# Designing a nanobody against a charged sheet of an aegerolysin

A binder for this site must cover an exposed tyrosine on a β-sheet while accommodating the aspartates and lysines around it. Burying those charges costs them their water, so both signs need suitable partners within a small area. The target is an aegerolysin family protein from Tenacibaculum ovolyticum, and the binder is a nanobody.

Target sequence: MSENVKSIINVDNQTNAYAIASPNSTNIDYGKIEEGPYSIPPKTRQLGIKSQGAKGSATGTDLTQTWVMSDGGEIKIYIDAPYSKDNKSSLKENTTKYEVTQTLLDKHGNAVVDLIIKKK

Starting nanobody: QVQLQESGGGLVQPGGSLRLSCAASGTIEDIIKLGWYRQAPGKERELVASIRSDGSAYYAESVEGRFTISRDNVKNTLYLQMNSLKPEDTAMYYCRDRFDDSWGQGTQVTVSS

Predicted complex (target, then binder):
Amino acid sequence: MSENVKSIINVDNQTNAYAIASPNSTNIDYGKIEEGPYSIPPKTRQLGIKSQGAKGSATGTDLTQTWVMSDGGEIKIYIDAPYSKDNKSSLKENTTKYEVTQTLLDKHGNAVVDLIIKKK
Amino acid sequence: QVQLQESGGGLVQPGGSLRLSCAASGTIEDIIKLGWYRQAPGKERELVASIRSDGSAYYAESVEGRFTISRDNVKNTLYLQMNSLKPEDTAMYYCRDRFDDSWGQGTQVTVSS
């Protein structure tokens, strides 16, 4: 039986503002939410959201999630754990007060992204 | 930023086929999460099919086995081949990059005798 692969977004909010999980912004084509989405308090590093693939499935799991910052800007992150192929992630953001970066930690298996939010 | 334009809709009889096209203004190969949605009058938009960058596809249960999503990276085009069309497939069809949240004007598919 195949292992359930996961897509995991950790959020390191180094700012004085909340990163608010946007309501109804979680999109998953493959798999389901395991945990989250969470709003991330100021000066906090924690799990943002995790999805898991269906048990016994070789399709893996994907995840798109949006956080909103105090300037009304959106931070949208996509992560994909396709089971037998390379993991992928993408970041799109339009904040004006913040520097946002992401790092995909694992090429294969569970896809883990560190999302870092800093004040400019 | 990629812009998407739908075409290929029309009026067909039940059991017929159509191929929808979605032309991209940018490099479609770089679009990670492409999909086709549809909206019937008075209903919410629903995901019909999506395709990953590796070519693997998801289909809504109502269309599985009848519809095929594909892309042509050379022509920068996403396709939806719709076979064995039913009256309940009547809807406005949209292509979308789910990461960019852009919607086109759509293309109407009407299945009627």

Every structure and outcome here comes from computation, and none from an experiment. Numbering runs sequentially along each chain and follows no antibody scheme.

In the starting model, binder K33, R52 and R98 meet target aspartates D29, D62 and D80. Binder I32 and F99 rest against target Y78, while binder D100 and D101 pair with target K92 and K76, respectively.

## CDR2 and the tip of CDR3

Round 1 makes four replacements, S50R/Y58H/F99I/D100Y, and predicted affinity decreases. Beforehand, binder S50 hydrogen-bonds to target D29, Y58 leans on target Y30, F99 lies across the target strands carrying K76 and S90, and D100 pairs with target K92. The variant cannot be placed reliably, so its contacts are unknown, and no single replacement can be blamed. The starting design stays.

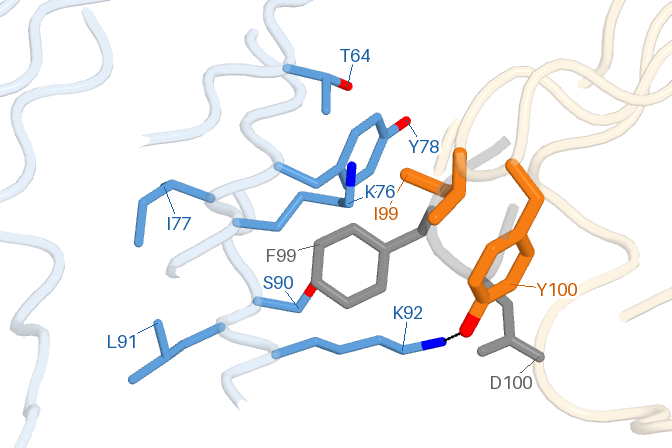
F99I and D100Y near target K76, Y78, S90 and K92, with old side chains in gray, new ones in orange and target residues in blue. Only one of the repeated predictions is pictured each time, with dashes for its possible hydrogen bonds; the discussion ignores those that don't recur across predictions.

In round 2, A57Y is predicted to impair binding. The alanine only grazes target Y30, and the tyrosine variant has no dependable binding mode. There may be too little room for a ring here, and alanine is retained.

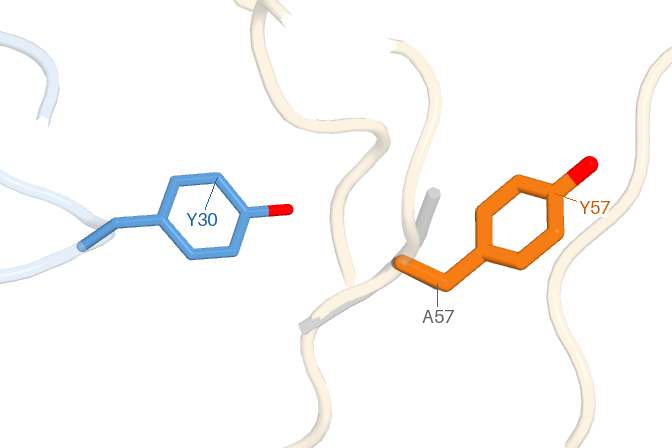
A57Y beside target Y30, with the variant laid onto the earlier design's pose.

Round 3 tries F99N, which is predicted to be beneficial. The phenylalanine covers target K76 to Y78 and S90 to K92. Asparagine still touches Y78, hydrogen-bonds to S90, and makes backbone hydrogen bonds with K76 and K92. The nanobody also shifts: its I32 reaches target K88, its K33 exchanges target D29 and Y78 for D80 and Y30, and its S50 releases target D29. A smaller residue probably lets CDR3 settle against the strands. This becomes the best design so far.

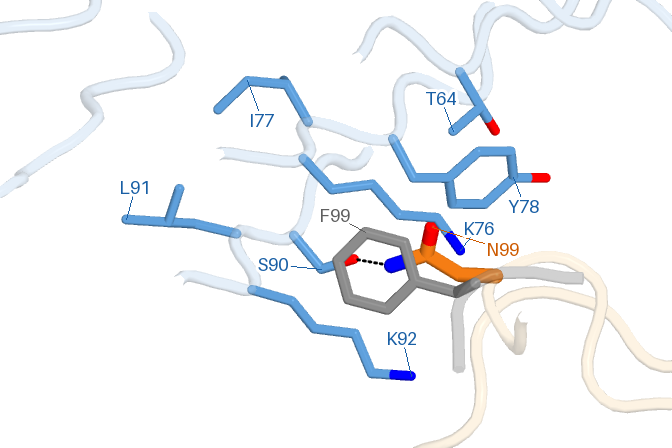
F99N among target K76, Y78, S90 and K92.

## CDR1 and CDR3 around the central tyrosine

With I32V in round 4, predicted affinity decreases sharply. Isoleucine contacts target Y78, D80 and K88, whereas the valine variant finds no convincing placement. The missing methyl group may matter to the packing in this arrangement, and the replacement is dropped.

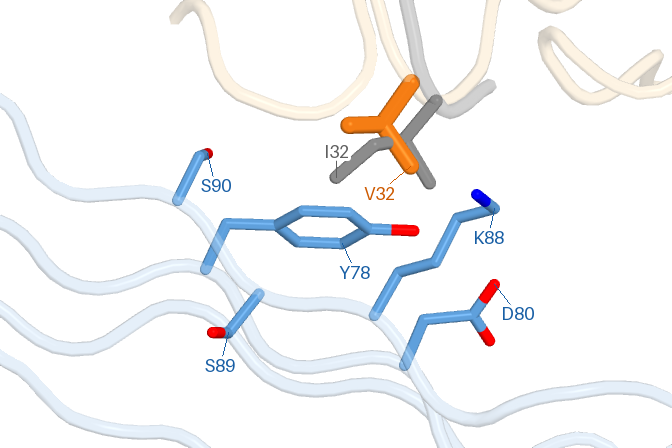
I32V near target Y78, D80 and K88.

Round 5, D101S, is predicted to be strongly deleterious. The aspartate forms a salt bridge with target K76, which serine hardly reaches. A new contact between binder L47 and target Y30 does not compensate. The bridge seems worth more than any repulsion from nearby target E74, and D101 stays.

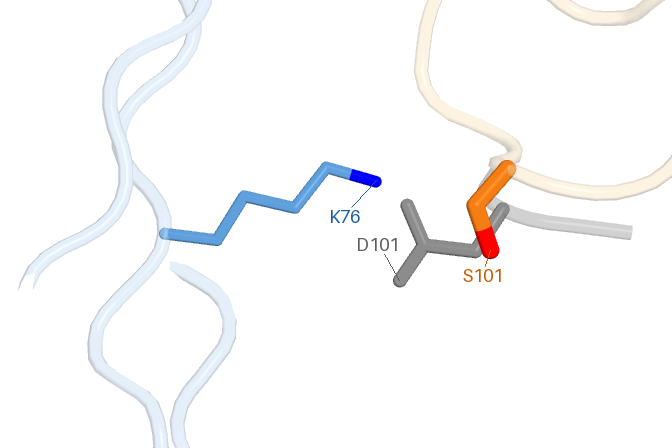
D101S beside target K76.

K33N, in round 6, is predicted to impair binding severely. Lysine bridges target D62 and D80 and hydrogen-bonds to target Y30; with asparagine, the complex is too uncertain to read. Presumably those interactions go with nothing useful in exchange, and the variant is set aside.

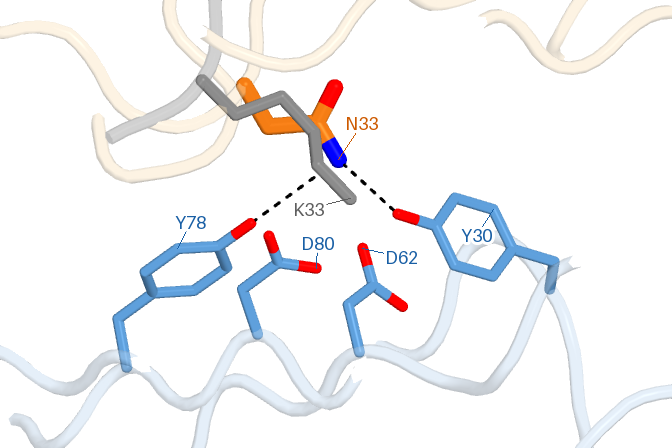
K33N among target Y30, D62, Y78 and D80.

Round 7 combines I32V/K33R/S53D/N99L, and predicted affinity increases. Valine keeps only target Y78 of the isoleucine's partners. Arginine extends the lysine's salt bridges to target D29, lies against Y30 and hydrogen-bonds to Y78, as its broad guanidinium group allows. At binder position 53, a hydrogen bond to target K88 becomes a salt bridge. Leucine gives up the hydrogen bonds to target S90 and K92 but keeps the backbone bond to K76 and packs against K76, Y78 and S90.

All four are carried forward, and none can be credited separately. I32V was costly alone, so its companions apparently offset or remove that cost.

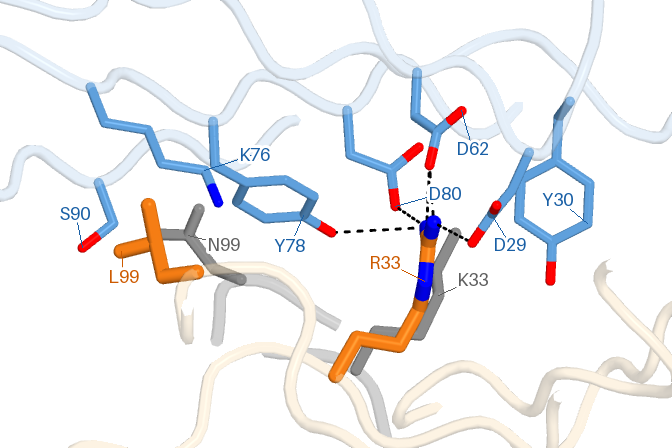
N99L and K33R with target D29, D62, K76, Y78, D80 and S90.

## CDR1 and CDR2 along the charged patches

In round 8, Y58N is predicted to be deleterious. Tyrosine packs against target Y30. Asparagine keeps a contact there and adds a hydrogen bond to the backbone of target D29, while binder R98 gains one to target T64. The extra bonds may be a poor trade for contact between two aromatic rings. Y58 is kept.

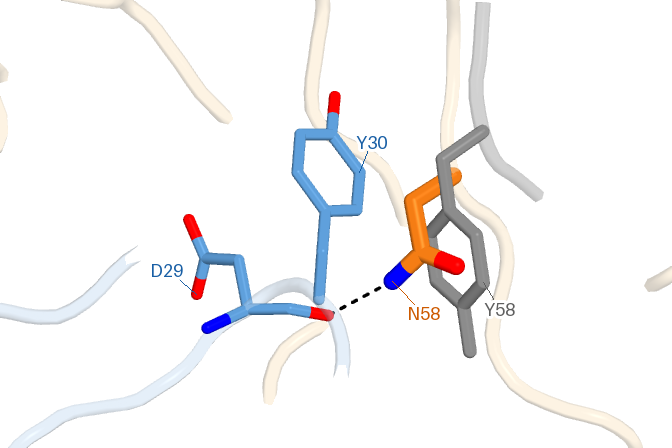
Y58N next to target D29 and Y30.

Round 9 introduces R33E, and predicted affinity falls steeply. Arginine pairs with target D29, D62 and D80, and the glutamate variant yields no trustworthy complex. Repulsion within this cluster of carboxylates is the likely cause, and the replacement is discarded.

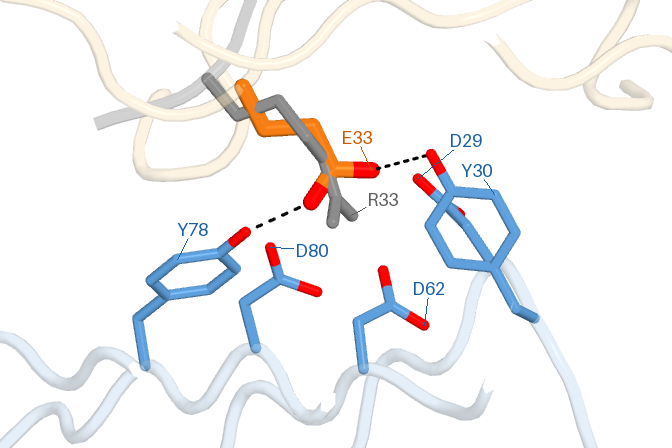
R33E with target D29, Y30, D62, Y78 and D80.

V32L, in round 10, is predicted to impair binding greatly. Valine sits on target Y78, but the leucine variant cannot be positioned with confidence. Isoleucine and valine have each been accommodated here, which suggests that the site prefers a side chain branched at the β-carbon. Valine remains.

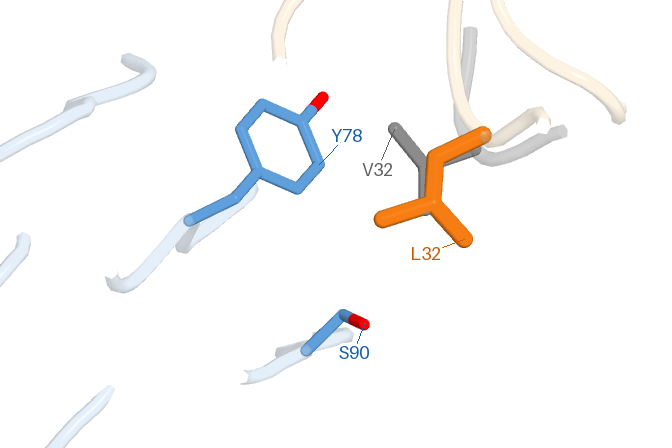
V32L near target Y78 and S90.

Round 11 tests D53Y, which is predicted to be highly deleterious. It removes the carboxylate that pairs with target K88, and the model settles on no reliable arrangement. Lost charge and added bulk could both contribute. D53 stays.

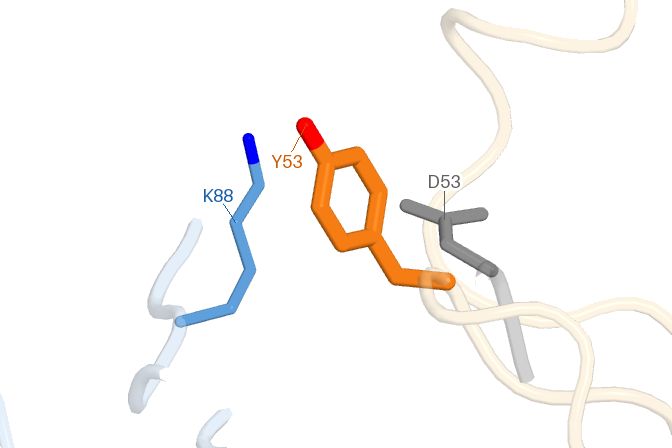
D53Y beside target K88.

In round 12, E29A in the binder's CDR1 is predicted to improve binding. Neither side chain touches the target consistently, so direct contacts do not explain the result. Elsewhere, binder V32 gains target S90, and R33 packs against target D29 and Y78 while losing its bridge to D80. Binder R52 and R98 lose packing with target P82 and D29, respectively. The effect may come through loop shape or overall charge. A29 joins the best design so far.

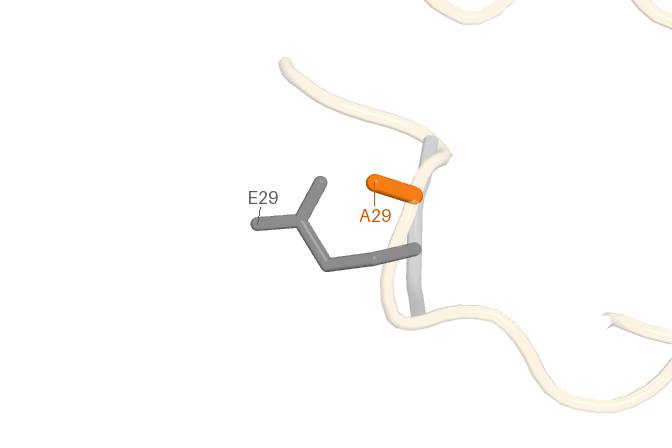
E29A on the binder, with no target residue close enough to be drawn.

## The middle of the sheet

With L99F in round 13, predicted affinity decreases markedly. Phenylalanine has the same target partners as leucine, K76, Y78, S90 and K92, and keeps the backbone hydrogen bond. The differences lie elsewhere: binder V32 leaves target S90, for instance, and R33 swaps target D29 for D80. The larger ring may alter how the whole nanobody sits, which would agree with round 3. Leucine is retained.

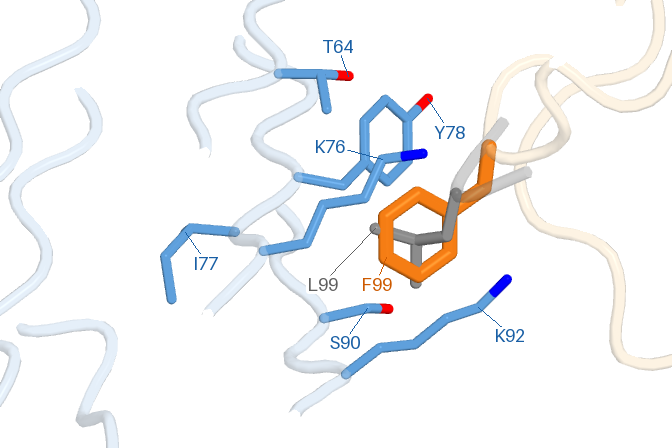
L99F among target K76, Y78, S90 and K92.

Round 14, R33T, is predicted to be beneficial. Arginine's salt bridges to target D29 and D62 disappear, while threonine both packs against target Y78 and hydrogen-bonds to it. Binder R98 gains packing with target D29, and L99 loses target K92. Since R98 also pairs with both aspartates, a second cation may be dispensable. Asparagine fared badly here in an earlier design, so threonine's shape or the changed surroundings probably matter. T33 is carried forward.

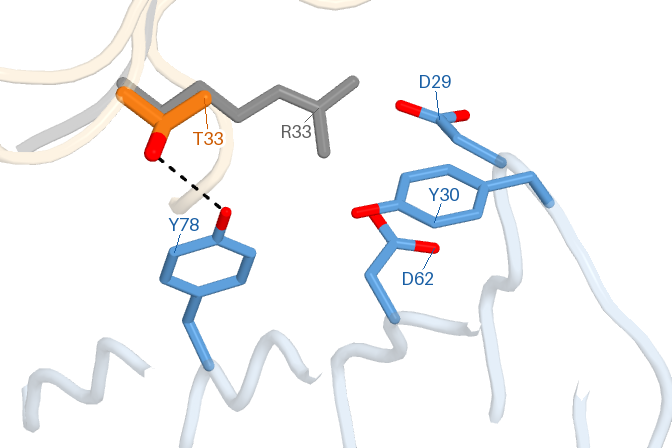
R33T with target D29, Y30, D62 and Y78.

Round 15 tries L99F in the design that now carries T33, and it is predicted to impair binding severely. Leucine contacts target K76, Y78, S90 and L91, while the phenylalanine variant has no credible placement this time. The ring appears poorly suited with either residue at binder position 33, and leucine stays.

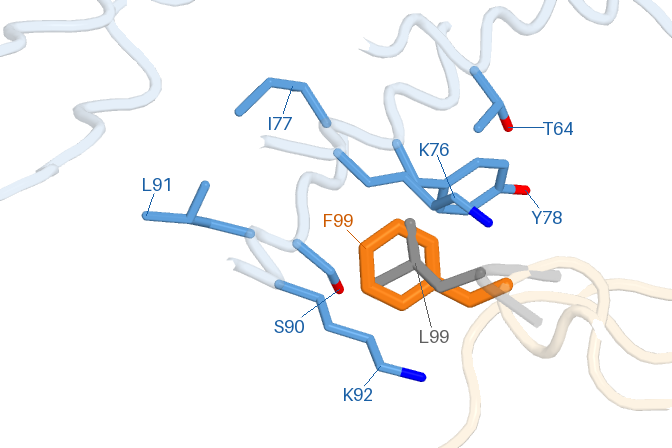
L99F near target K76, Y78, S90 and L91.

## The lysine rim and the acidic patch

In round 16, D100N is predicted to be strongly deleterious. The aspartate only brushes target K76, whereas asparagine packs against target K92 and hydrogen-bonds to it. Binder R96 also gains target N27 and D29, but binder D54 loses its salt bridge to target K88. The local contacts do not explain the decline. The negative charge may act on the target's lysines from a distance or help shape CDR3. D100 is kept.

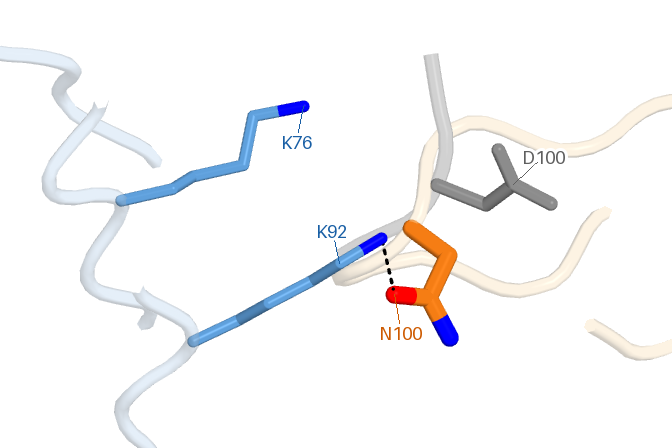
D100N with target K76 and K92.

D100T follows in round 17, and predicted affinity drops substantially. Threonine trades the glancing contact with target K76 for packing against K92. Binder R96 pairs with target D29, while binder V32 comes away from target Y78 and S90. Both neutral replacements thus disturb other loops, which suggests that the aspartate helps set the overall orientation. The best design so far is unchanged.

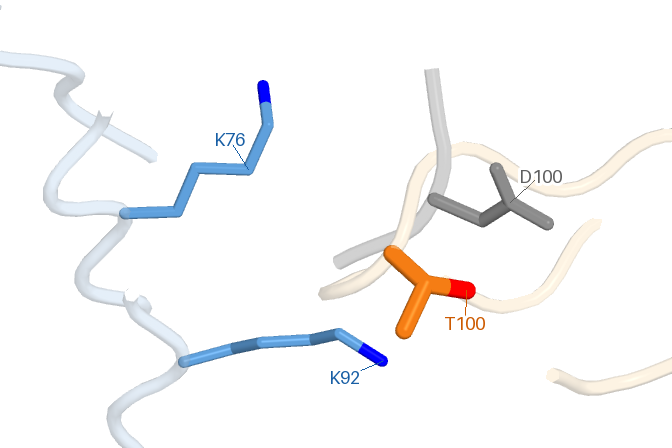
D100T near target K76 and K92.

Round 18 makes the replacement D53K, which is predicted to impair binding. The salt bridge with target K88 is lost, and the new lysine finds no lasting partner. Binder R52 also exchanges a hydrogen bond to the backbone of target D86 for one to Y30. Together with D53Y, this points to the value of a negative charge opposite K88, and aspartate remains.

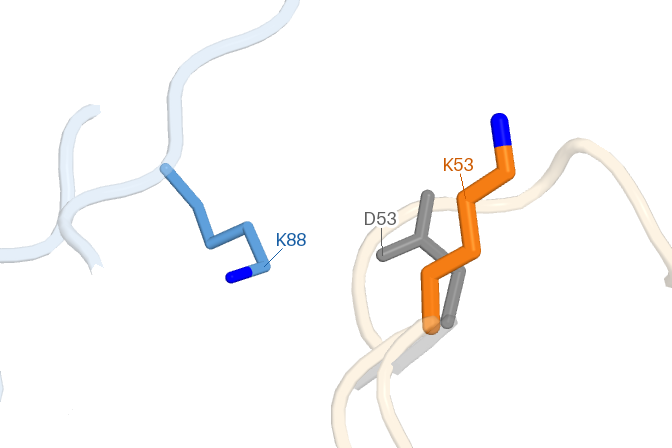
D53K beside target K88.

With R98K in round 19, predicted affinity decreases. Lysine preserves the salt bridges to target D29 and D62 and the contact with Y78. It loses arginine's hydrogen bonds to target N27, including one to the backbone, and the packing against D29 and T64. Charge alone seems insufficient where a flat guanidinium can donate hydrogen bonds in several directions. Arginine stays.

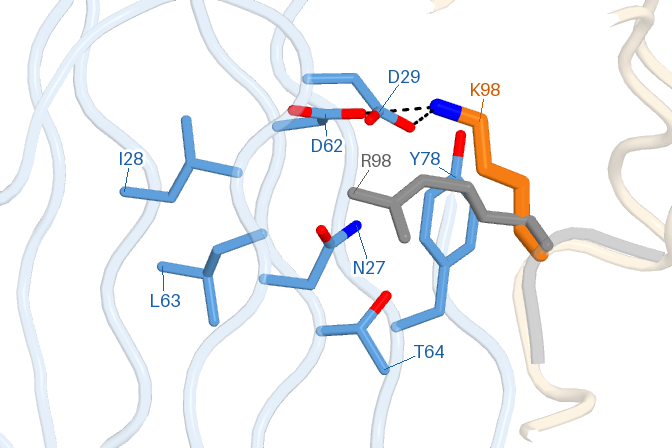
R98K among target N27, D29, D62, T64 and Y78.

## The whole interface

The best design overall is the one from round 14, which differs from the start by E29A/I32V/K33T/S53D/F99L. Its predicted binding is far better than that of the starting nanobody, and its interface is modelled with confidence.

Final nanobody: QVQLQESGGGLVQPGGSLRLSCAASGTIADIVTLGWYRQAPGKERELVASIRDDGSAYYAESVEGRFTISRDNVKNTLYLQMNSLKPEDTAMYYCRDRLDDSWGQGTQVTVSS

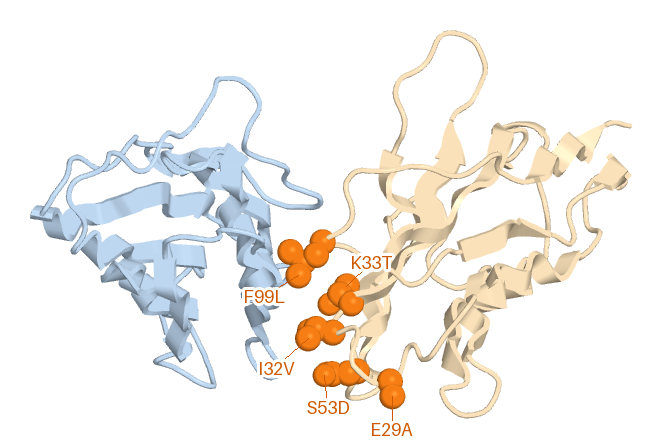
The final complex, with the target in pale blue, the binder in pale orange and side chains that differ from the start as orange spheres.

The predictions favor compact side chains around target Y78: valine at binder position 32, a hydrogen-bonding threonine at 33, and leucine at 99, with its backbone bond to target K76. These preferences depend on context, since valine and leucine entered only as part of a combination. Nearby, an aromatic residue at binder position 58 suits target Y30.

They also favor charge matched patch by patch. Arginine at binder position 98 serves target N27, D29 and D62, while aspartates at 53 and 101 face target K88 and K76. Aspartate is preferred at binder position 100, and alanine over glutamate at 29, despite little or no direct contact. Binder R52 and D54 add salt bridges to target D80 and K88, although neither was varied.

The choices to avoid, by these predictions, are leucine at binder position 32, glutamate or asparagine at 33, large rings at 57 and 99, asparagine at 58, lysine at 98, and loss of the negative charge at 53, 100 or 101. An extra hydrogen bond is no guarantee of higher predicted affinity here, particularly when it costs a ring or a well-placed charge.